# Tuning a minibinder against bacterial ribonuclease P protein

The target is the protein component of bacterial ribonuclease P: MAEFGFPKTSRLLNAADYKAVFSNAQFKVSCRHFLVLANCNSRSSARLGLVIAKKNVALAVQRNRIKRQLRSTFRHNRELLDKLDLVVLARKDAHTLDNKELKETIDSLWQDLHGKMKRAAAESQGDR

The starting design is a 63-residue minibinder: QEEEEEDDDDEDDRREIKRIRFLILLKMAKKSGNPEAYMELMEYAKRNGMHIDPDDIEDIEID

The two are predicted to dock like this:
């Protein structure tokens, strides 16, 4: 049907996808407003799952704004996030961040995650 | 002892992850029409001392 800006190839699609990330998460990054879990995948690209509780962000317009920022920053950082399955949980009051703050916060989380990935890869190669 | 106690933020994260995992899996089992998986998840959560309010399942958006 419609897959505008967030195609199925970039999304976690079913319970098994989410269960795999939660059960086997190789990486975790977090801040006051977001928690990110990630696991390596064997696919051609990164995939994203978004979880927002209405108790944490009551207004639908704000939940949709946060989702748009998450998807946008994800798209712009695909190389950085290569081959990860990611679940992002929005925490209480995430909507108090404006669009600039959201972008900066989420970009920083992506950078932290990438740094953890690089350190893990270097250690597994045995030359460190 | 004091250095060990300063890592309580990771414990809070672990507790949050554990709870939201059940809510996500429960919501997805309900949407897929898999009552056996739903009931198994509810039973497992109960055995682990976690009270799941059905309203919390409906409260989350998964996208």
């Amino acid at each position: 049907m419609a897959e505008f800006g967030f195609p199925k190839t970039s999304r976690l699609l079913n319970a098994a996808d989410y269960k795999a990330v939660f059960s086997n998460a190789q990486f975790k990054v977090s801040c006051r407003h977001f928690l990110v879990l990630a696991n390596c995948n064997s696919r051609s690209s990164a995939r994203l799952g978004l979880v927002i509780a209405k108790k944490n962000v009551a207004l639908a317009v704000q939940r949709n704004r946060i989702k748009r920022q998450l998807r946008s920053t994800f798209r712009h950082n695909r190389e950085l996030l290569d081959k990860l399955d990611l679940v992002v949980l929005a925490r209480k009051d995430a909507h108090t961040l404006d669009n600039k703050e959201l972008k900066e916060t989420i970009d920083s989380l992506w950078q932290d995650l990438h740094g953890k990935m690089k350190r893990a890869a270097a250690e597994s190669q045995g030359d460190r | 002892q004091e250095e060990e106690e300063e890592d309580d933020d990771d414990e809070d994260d672990r507790r949050e992850i554990k709870r939201i995992r059940f809510l996500i899996l429960l919501k997805m089992a309900k949407k897929s029409g898999n009552p056996e998986a739903y009931m198994e998840l509810m039973e497992y959560a109960k055995r682990n001392g976690m009270h799941i309010d059905p309203d919390d399942i409906e409260d989350i958006e998964i996208d």

The binder's first helix lies across a hydrophobic patch formed by the target's Tyr18, Phe22, Leu35, Leu37, Val51 and Leu89, with acidic side chains reaching target Lys28 and Arg91. The binder's C-terminal strand pairs with target Leu50 and Ile52, beside the basic Lys54, Lys55, Arg63, Lys67 and Arg71.

All structures and binding effects here are computed, and none has been measured. Each variant is built on, and compared with, the best design so far, called the current lead. Replacements always refer to binder residues.

## 1. What does Glu6Phe do?

Glu6 sits in the binder's N-terminal loop, with no steady target contact. Predicted binding is unchanged. The phenylalanine finds no lasting partner either, so the starting design remains the lead.

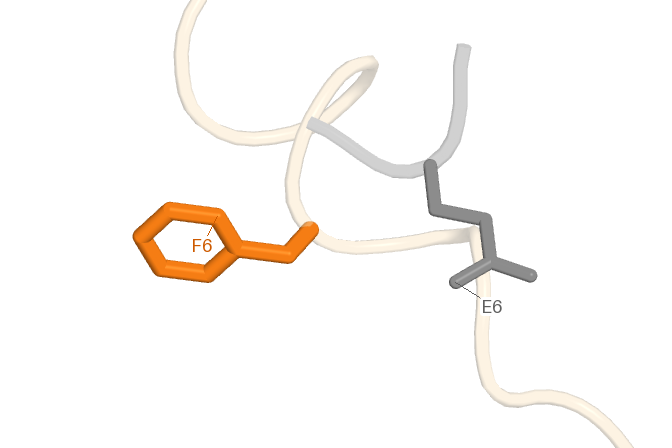
Glu6Phe, with the old side chain gray and the new one orange; target residues, blue in these close-ups, are too distant to appear. Only one of the repeated predictions is pictured each time, with dashes for its possible hydrogen bonds; the discussion ignores those that don't recur across predictions.

## 2. How does Met28Phe fare?

Met28, in the first helix, rests against target Asn14, Ala15 and Tyr18. The replacement is expected to help and is carried forward. Phenylalanine touches the same residues, and its flat, rigid ring probably covers them better than flexible methionine does.

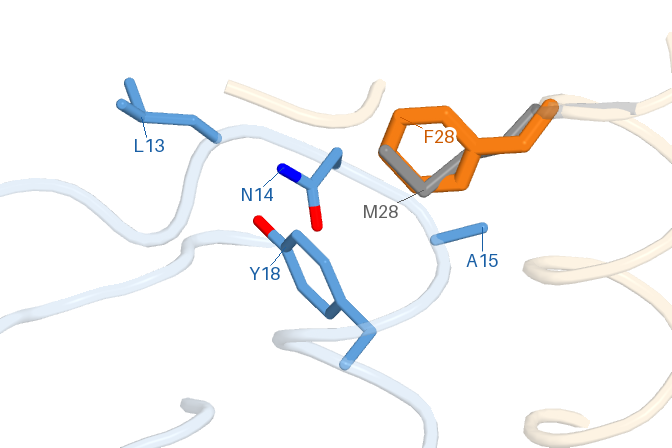
Met28Phe beside target Leu13, Asn14, Ala15 and Tyr18.

## 3. What follows from Phe28Glu + Ile60Ser + Glu61Met?

Phe28 covers target Asn14, Ala15 and Tyr18. In the strand, Ile60 touches target Ala53, while Glu61 pairs with the Ile52 backbone and forms salt bridges to Arg63 and Lys67.

This variant is predicted to bind far more weakly. The binder shifts: Glu28 reaches only target Ala15, Ser60 hydrogen-bonds to Lys67, and Met61 lies against Val51. Lost packing, pairing and charge may all contribute.

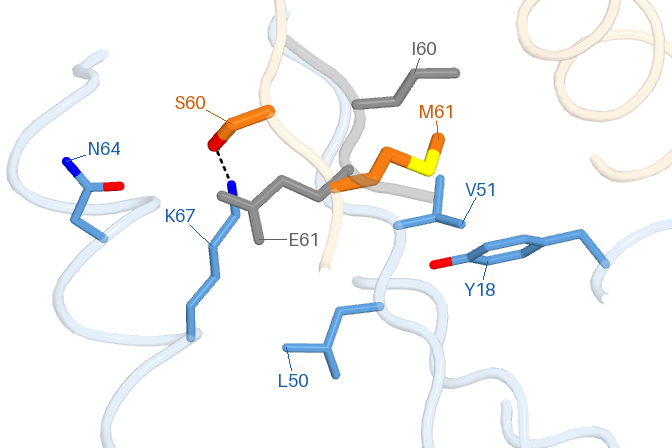
Ile60Ser and Glu61Met near target Tyr18, Leu50, Val51 and Lys67.

## 4. What about Ile17Tyr + Arg21Phe + Ile62Trp?

Ile17 meets target Phe22, Leu35 and Leu37, Arg21 leans on Phe22, and Ile62 touches Tyr18. The predicted effect is negative. The aromatic rings keep those partners and Phe21 adds target Lys19, but binder Leu25 loses that lysine. The extra bulk may disturb how the binder sits.

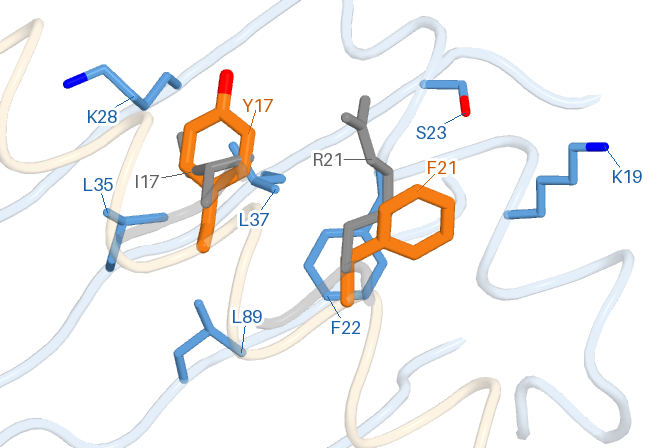
Ile17Tyr and Arg21Phe with target Lys19, Phe22, Leu35 and Leu37.

## 5. What happens with Asp59Phe?

Asp59, just before the binder's strand, pairs backbone to backbone with target Lys54 and also hydrogen-bonds to the main chain of Lys54 and Lys55. The replacement is predicted to be severely damaging, and no reliable bound arrangement emerges. A large nonpolar ring plausibly suits this lysine-rich loop much less than a small acid does.

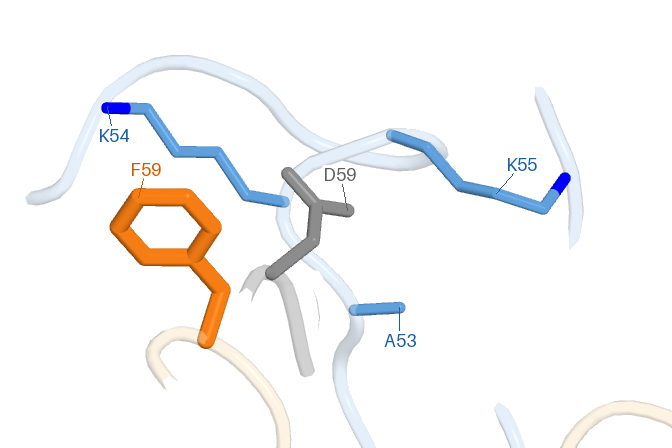
Asp59Phe by target Ala53, Lys54 and Lys55.

## 6. How does Arg21Val + Phe28Tyr + Ile60Met compare?

Arg21 contacts target Phe22, Phe28 covers Asn14, Ala15 and Tyr18, and Ile60 touches Ala53. Predicted binding is sharply reduced. Val21 keeps its partner, but Tyr28 loses target Tyr18 and Met60 moves to Val51. Both the helix and the strand may be seated less well, though no single replacement can be blamed.

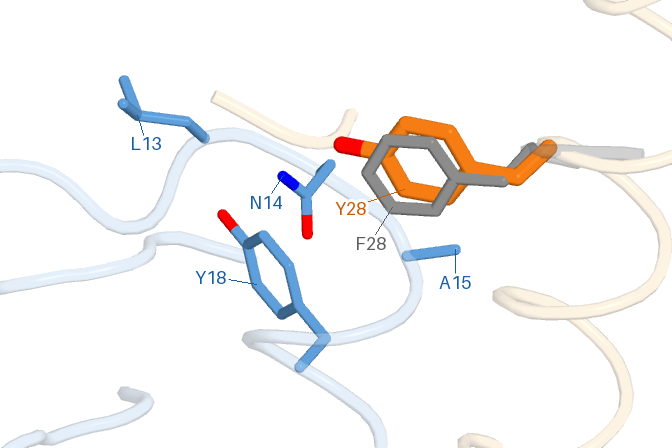
Phe28Tyr beside target Asn14, Ala15 and Tyr18.

## 7. What is the effect of Ile24Val?

Ile24 points from the helix into target Tyr18, Phe22 and Val51. The variant is predicted to bind more tightly and becomes the current lead. Valine keeps the same neighbors with one carbon fewer, which suggests that space here is tight.

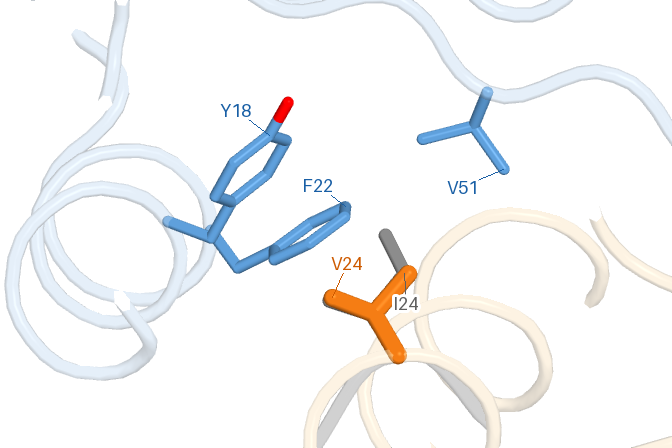
Ile24Val among target Tyr18, Phe22 and Val51.

## 8. Where does Arg21Tyr + Phe28His + Asp59Glu lead?

Arg21 leans on target Phe22, Phe28 spans Asn14, Ala15 and Tyr18, and Asp59 grips the backbone of Lys54 and Lys55. The combination is expected to hurt.

Tyr21 gains target Lys19 and a hydrogen bond to Ser23. However, His28 loses Tyr18, and Glu59 keeps its backbone pairing with Lys54 but drops the other hydrogen bonds. The losses apparently outweigh the gains.

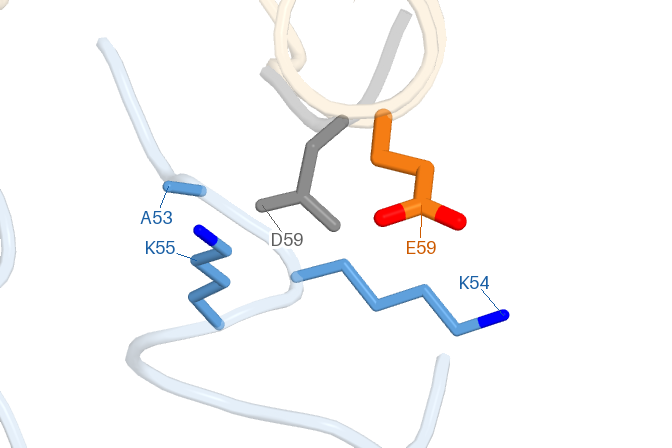
Asp59Glu next to target Ala53, Lys54 and Lys55.

## 9. What does Glu6Phe do in the current lead?

Glu6 still has no regular partner on the target. The replacement is predicted to be tolerated, with no gain, and is not kept. Phe6 again stays clear of the interface.

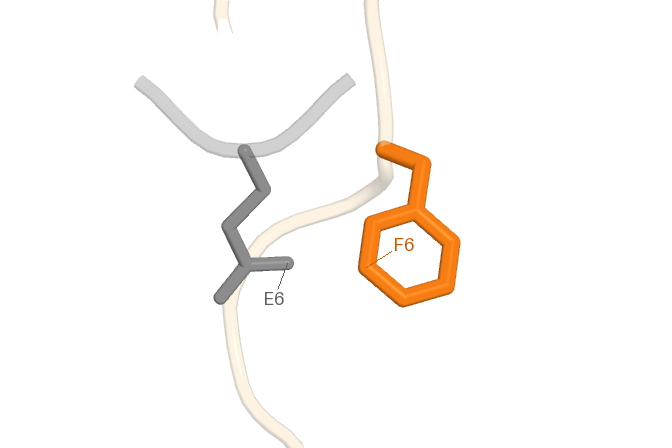
Glu6Phe, with no target residue near enough to draw.

## 10. What comes of Glu16Val + Val24Phe + Ile62Tyr?

Glu16 forms a salt bridge with target Arg91, Val24 nestles among Tyr18, Phe22 and Val51, and Ile62 touches Tyr18. The predicted effect is strongly negative, leaving no trustworthy model of the complex. Crowding at position 24 would fit the earlier preference for valine, but the lost charge and larger residue 62 could also matter.

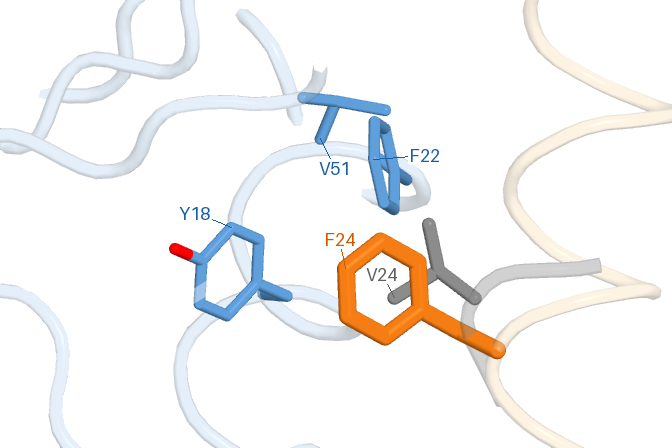
Val24Phe with target Tyr18, Phe22 and Val51.

## 11. Does Glu3Leu change anything?

Glu3 lies in the N-terminal loop and makes no persistent target contact. Predicted binding stays about the same, and so does the lead. Leucine likewise fails to settle on the target.

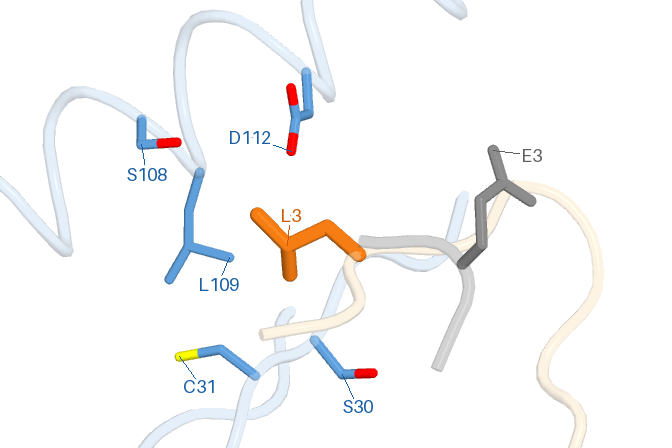
Glu3Leu with target Ser30, Cys31, Leu109 and Asp112.

## 12. How does Glu2Pro + Ile20Ala + Arg21Met fare?

Glu2 has no steady partner, Ile20 sits against target Phe22 and Leu89, and Arg21 leans on Phe22. Predicted binding is improved, and all three replacements are carried forward.

Pro2 stays free, while Ala20 and Met21 keep their predecessors' partners. Binder Glu61 now also rests on target Lys67, though Asp59 retains only its backbone-to-backbone hydrogen bond. Alanine may let the helix settle closer, and methionine removes a positive charge facing a basic target, but their contributions cannot be separated here.

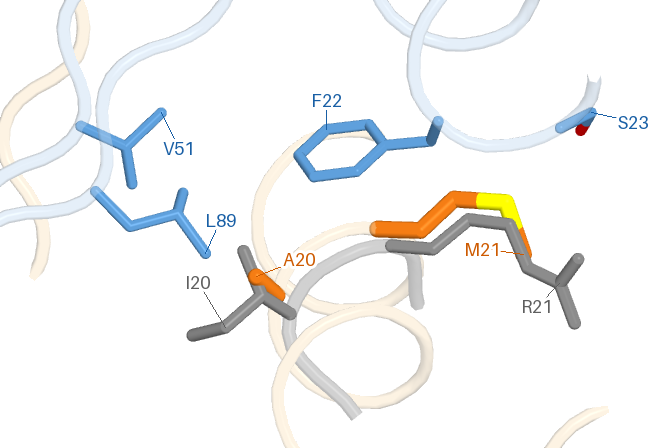
Ile20Ala and Arg21Met near target Phe22, Ser23, Val51 and Leu89.

## 13. What about Glu5Lys?

Glu5 is another loop residue without a lasting target contact. The predicted effect is neutral, so the lead stands. Lys5 finds no partner, and binder Asp10 loses its salt bridge to target Lys28, suggesting that this bridge matters little.

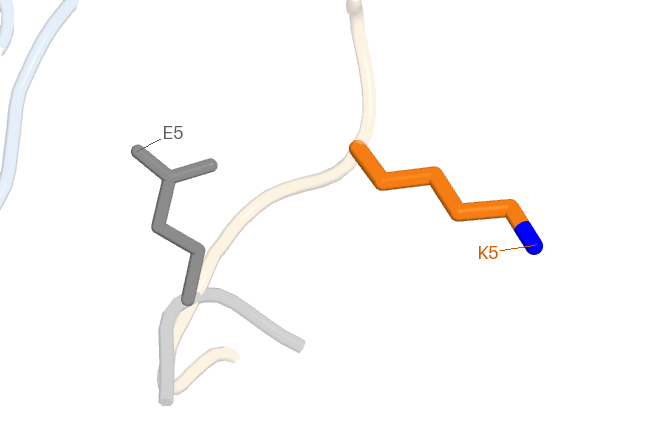
Glu5Lys, with no target residue within drawing range.

## 14. What happens with Ala20Leu?

Ala20 faces target Phe22 and Leu89. This variant is predicted to bind more weakly. Leucine touches the same pair and binder Asp59 regains its hydrogen bonds, but Asp13 slips off target Leu35 and Glu61 no longer rests on Lys67. The larger side chain probably props the helix away from its preferred position.

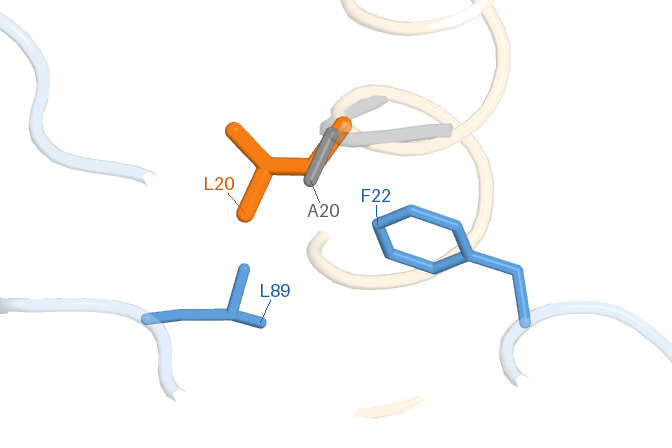
Ala20Leu facing target Phe22 and Leu89.

## 15. What is the effect of Met21Pro?

Met21 lies against target Phe22, partway along the helix. The replacement is expected to hurt. Proline still touches Phe22, but it cannot donate the backbone hydrogen bond a helix needs, so local distortion is a likely cause.

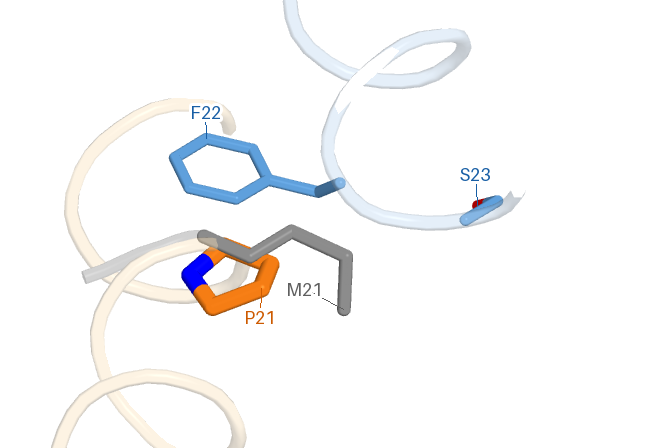
Met21Pro beside target Phe22 and Ser23.

## 16. What follows from Asp13Tyr + Ile60His + Asp63Gln?

Asp13 touches target Leu35 and forms salt bridges with Lys28 and Arg91. Ile60 meets Ala53, while Asp63 pairs with the Leu50 backbone and attracts Lys67 and Arg71.

The set is predicted to be highly damaging. The binder moves, Tyr13 keeps only target Leu35, and His60 and Gln63 merely graze the surface. Removing acids from both ends of the interface while altering the strand probably undoes its anchoring.

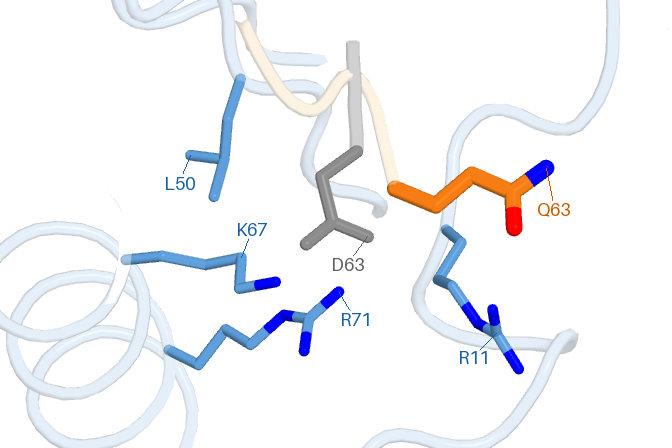
Asp63Gln with target Arg11, Leu50, Lys67 and Arg71.

## 17. How does Ile60Val compare?

Ile60 rests on target Ala53 at the start of the binder's strand. Predicted binding is essentially unchanged, and isoleucine stays. Valine holds the same contact, probably because it shares the branched, nonpolar shape that suits a strand.

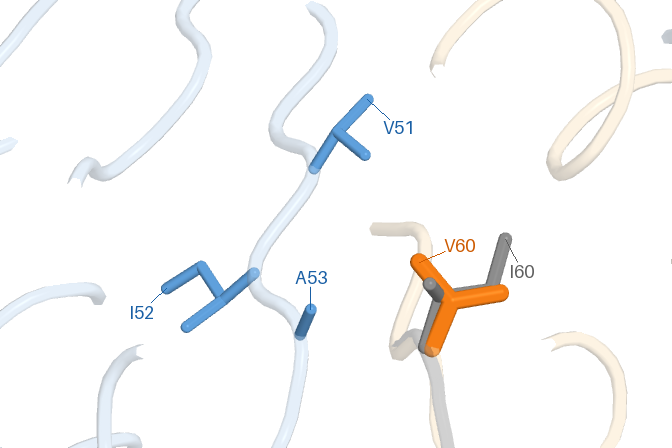
Ile60Val by target Val51, Ile52 and Ala53.

## 18. What comes of Glu5Lys + Glu6Phe + Asp8Phe?

None of these loop residues holds on to the target. The trio is predicted to be tolerated without benefit and is left behind. Phe6 now reaches target Ser30 and Cys31, while Lys5 and Phe8 stay free and binder Asp10 loses its bridge to target Lys28. These peripheral changes may be minor or may cancel.

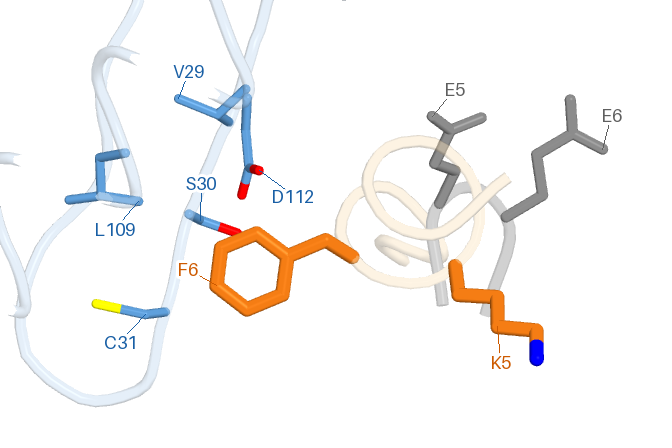
Glu5Lys and Glu6Phe near target Val29, Ser30, Cys31 and Leu109.

## 19. What does Asp13Ser + Met21Val + Ile60Gln do?

Asp13 bridges target Lys28 and Arg91 and touches Leu35, Met21 contacts Phe22, and Ile60 meets Ala53. Predicted binding is greatly reduced. Val21 keeps Phe22, but Ser13 only brushes the old partners and Gln60 just skims target Val51 and Ile52. Lost salt bridges and weaker strand packing are both plausible causes.

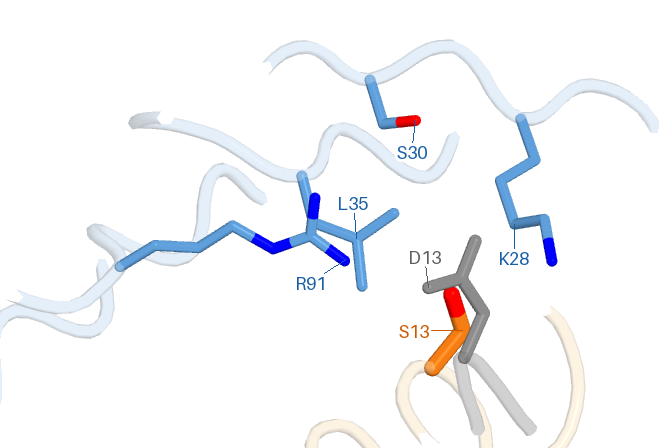
Asp13Ser with target Lys28, Ser30, Leu35 and Arg91.

## What this target wants from a binder

The best design is variant 12, which carries Glu2Pro + Ile20Ala + Arg21Met + Ile24Val + Met28Phe. Its interface is modelled with confidence, and it is predicted to bind far more tightly than the starting design.

Its sequence is: QPEEEEDDDDEDDRREIKRAMFLVLLKFAKKSGNPEAYMELMEYAKRNGMHIDPDDIEDIEID

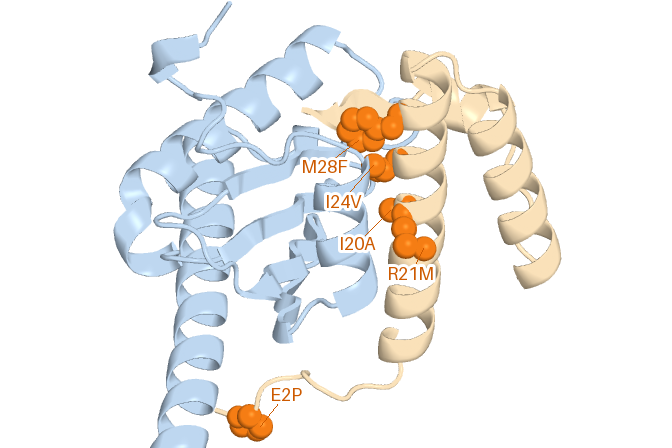
The final complex, with the target pale blue, the binder pale orange and side chains that differ from the start as orange spheres.

Along the binder's helix, the predictions favor nonpolar side chains sized to their sites: small Ala20 and Val24 against target Phe22 and its neighbors, and a broad Phe28 over Ala15 and Tyr18. Ile17, Met21 and Leu25 complete this face.

At the binder's strand, they favor backbone pairing with target Leu50, Ile52 and Lys54, with isoleucine or valine at position 60 and Ile62 against target Tyr18. Binder Asp13, Glu16, Asp59, Glu61 and Asp63 complement the basic rim, although only Asp59 is tested alone.

The predictions argue against bulk at binder position 20, proline at 21 and phenylalanine at 59. Combined variants also caution against a ring at 24, polar residues at 28 or 60, and removing the rim-facing acids. Changes confined to the N-terminal loop offer no predicted gain.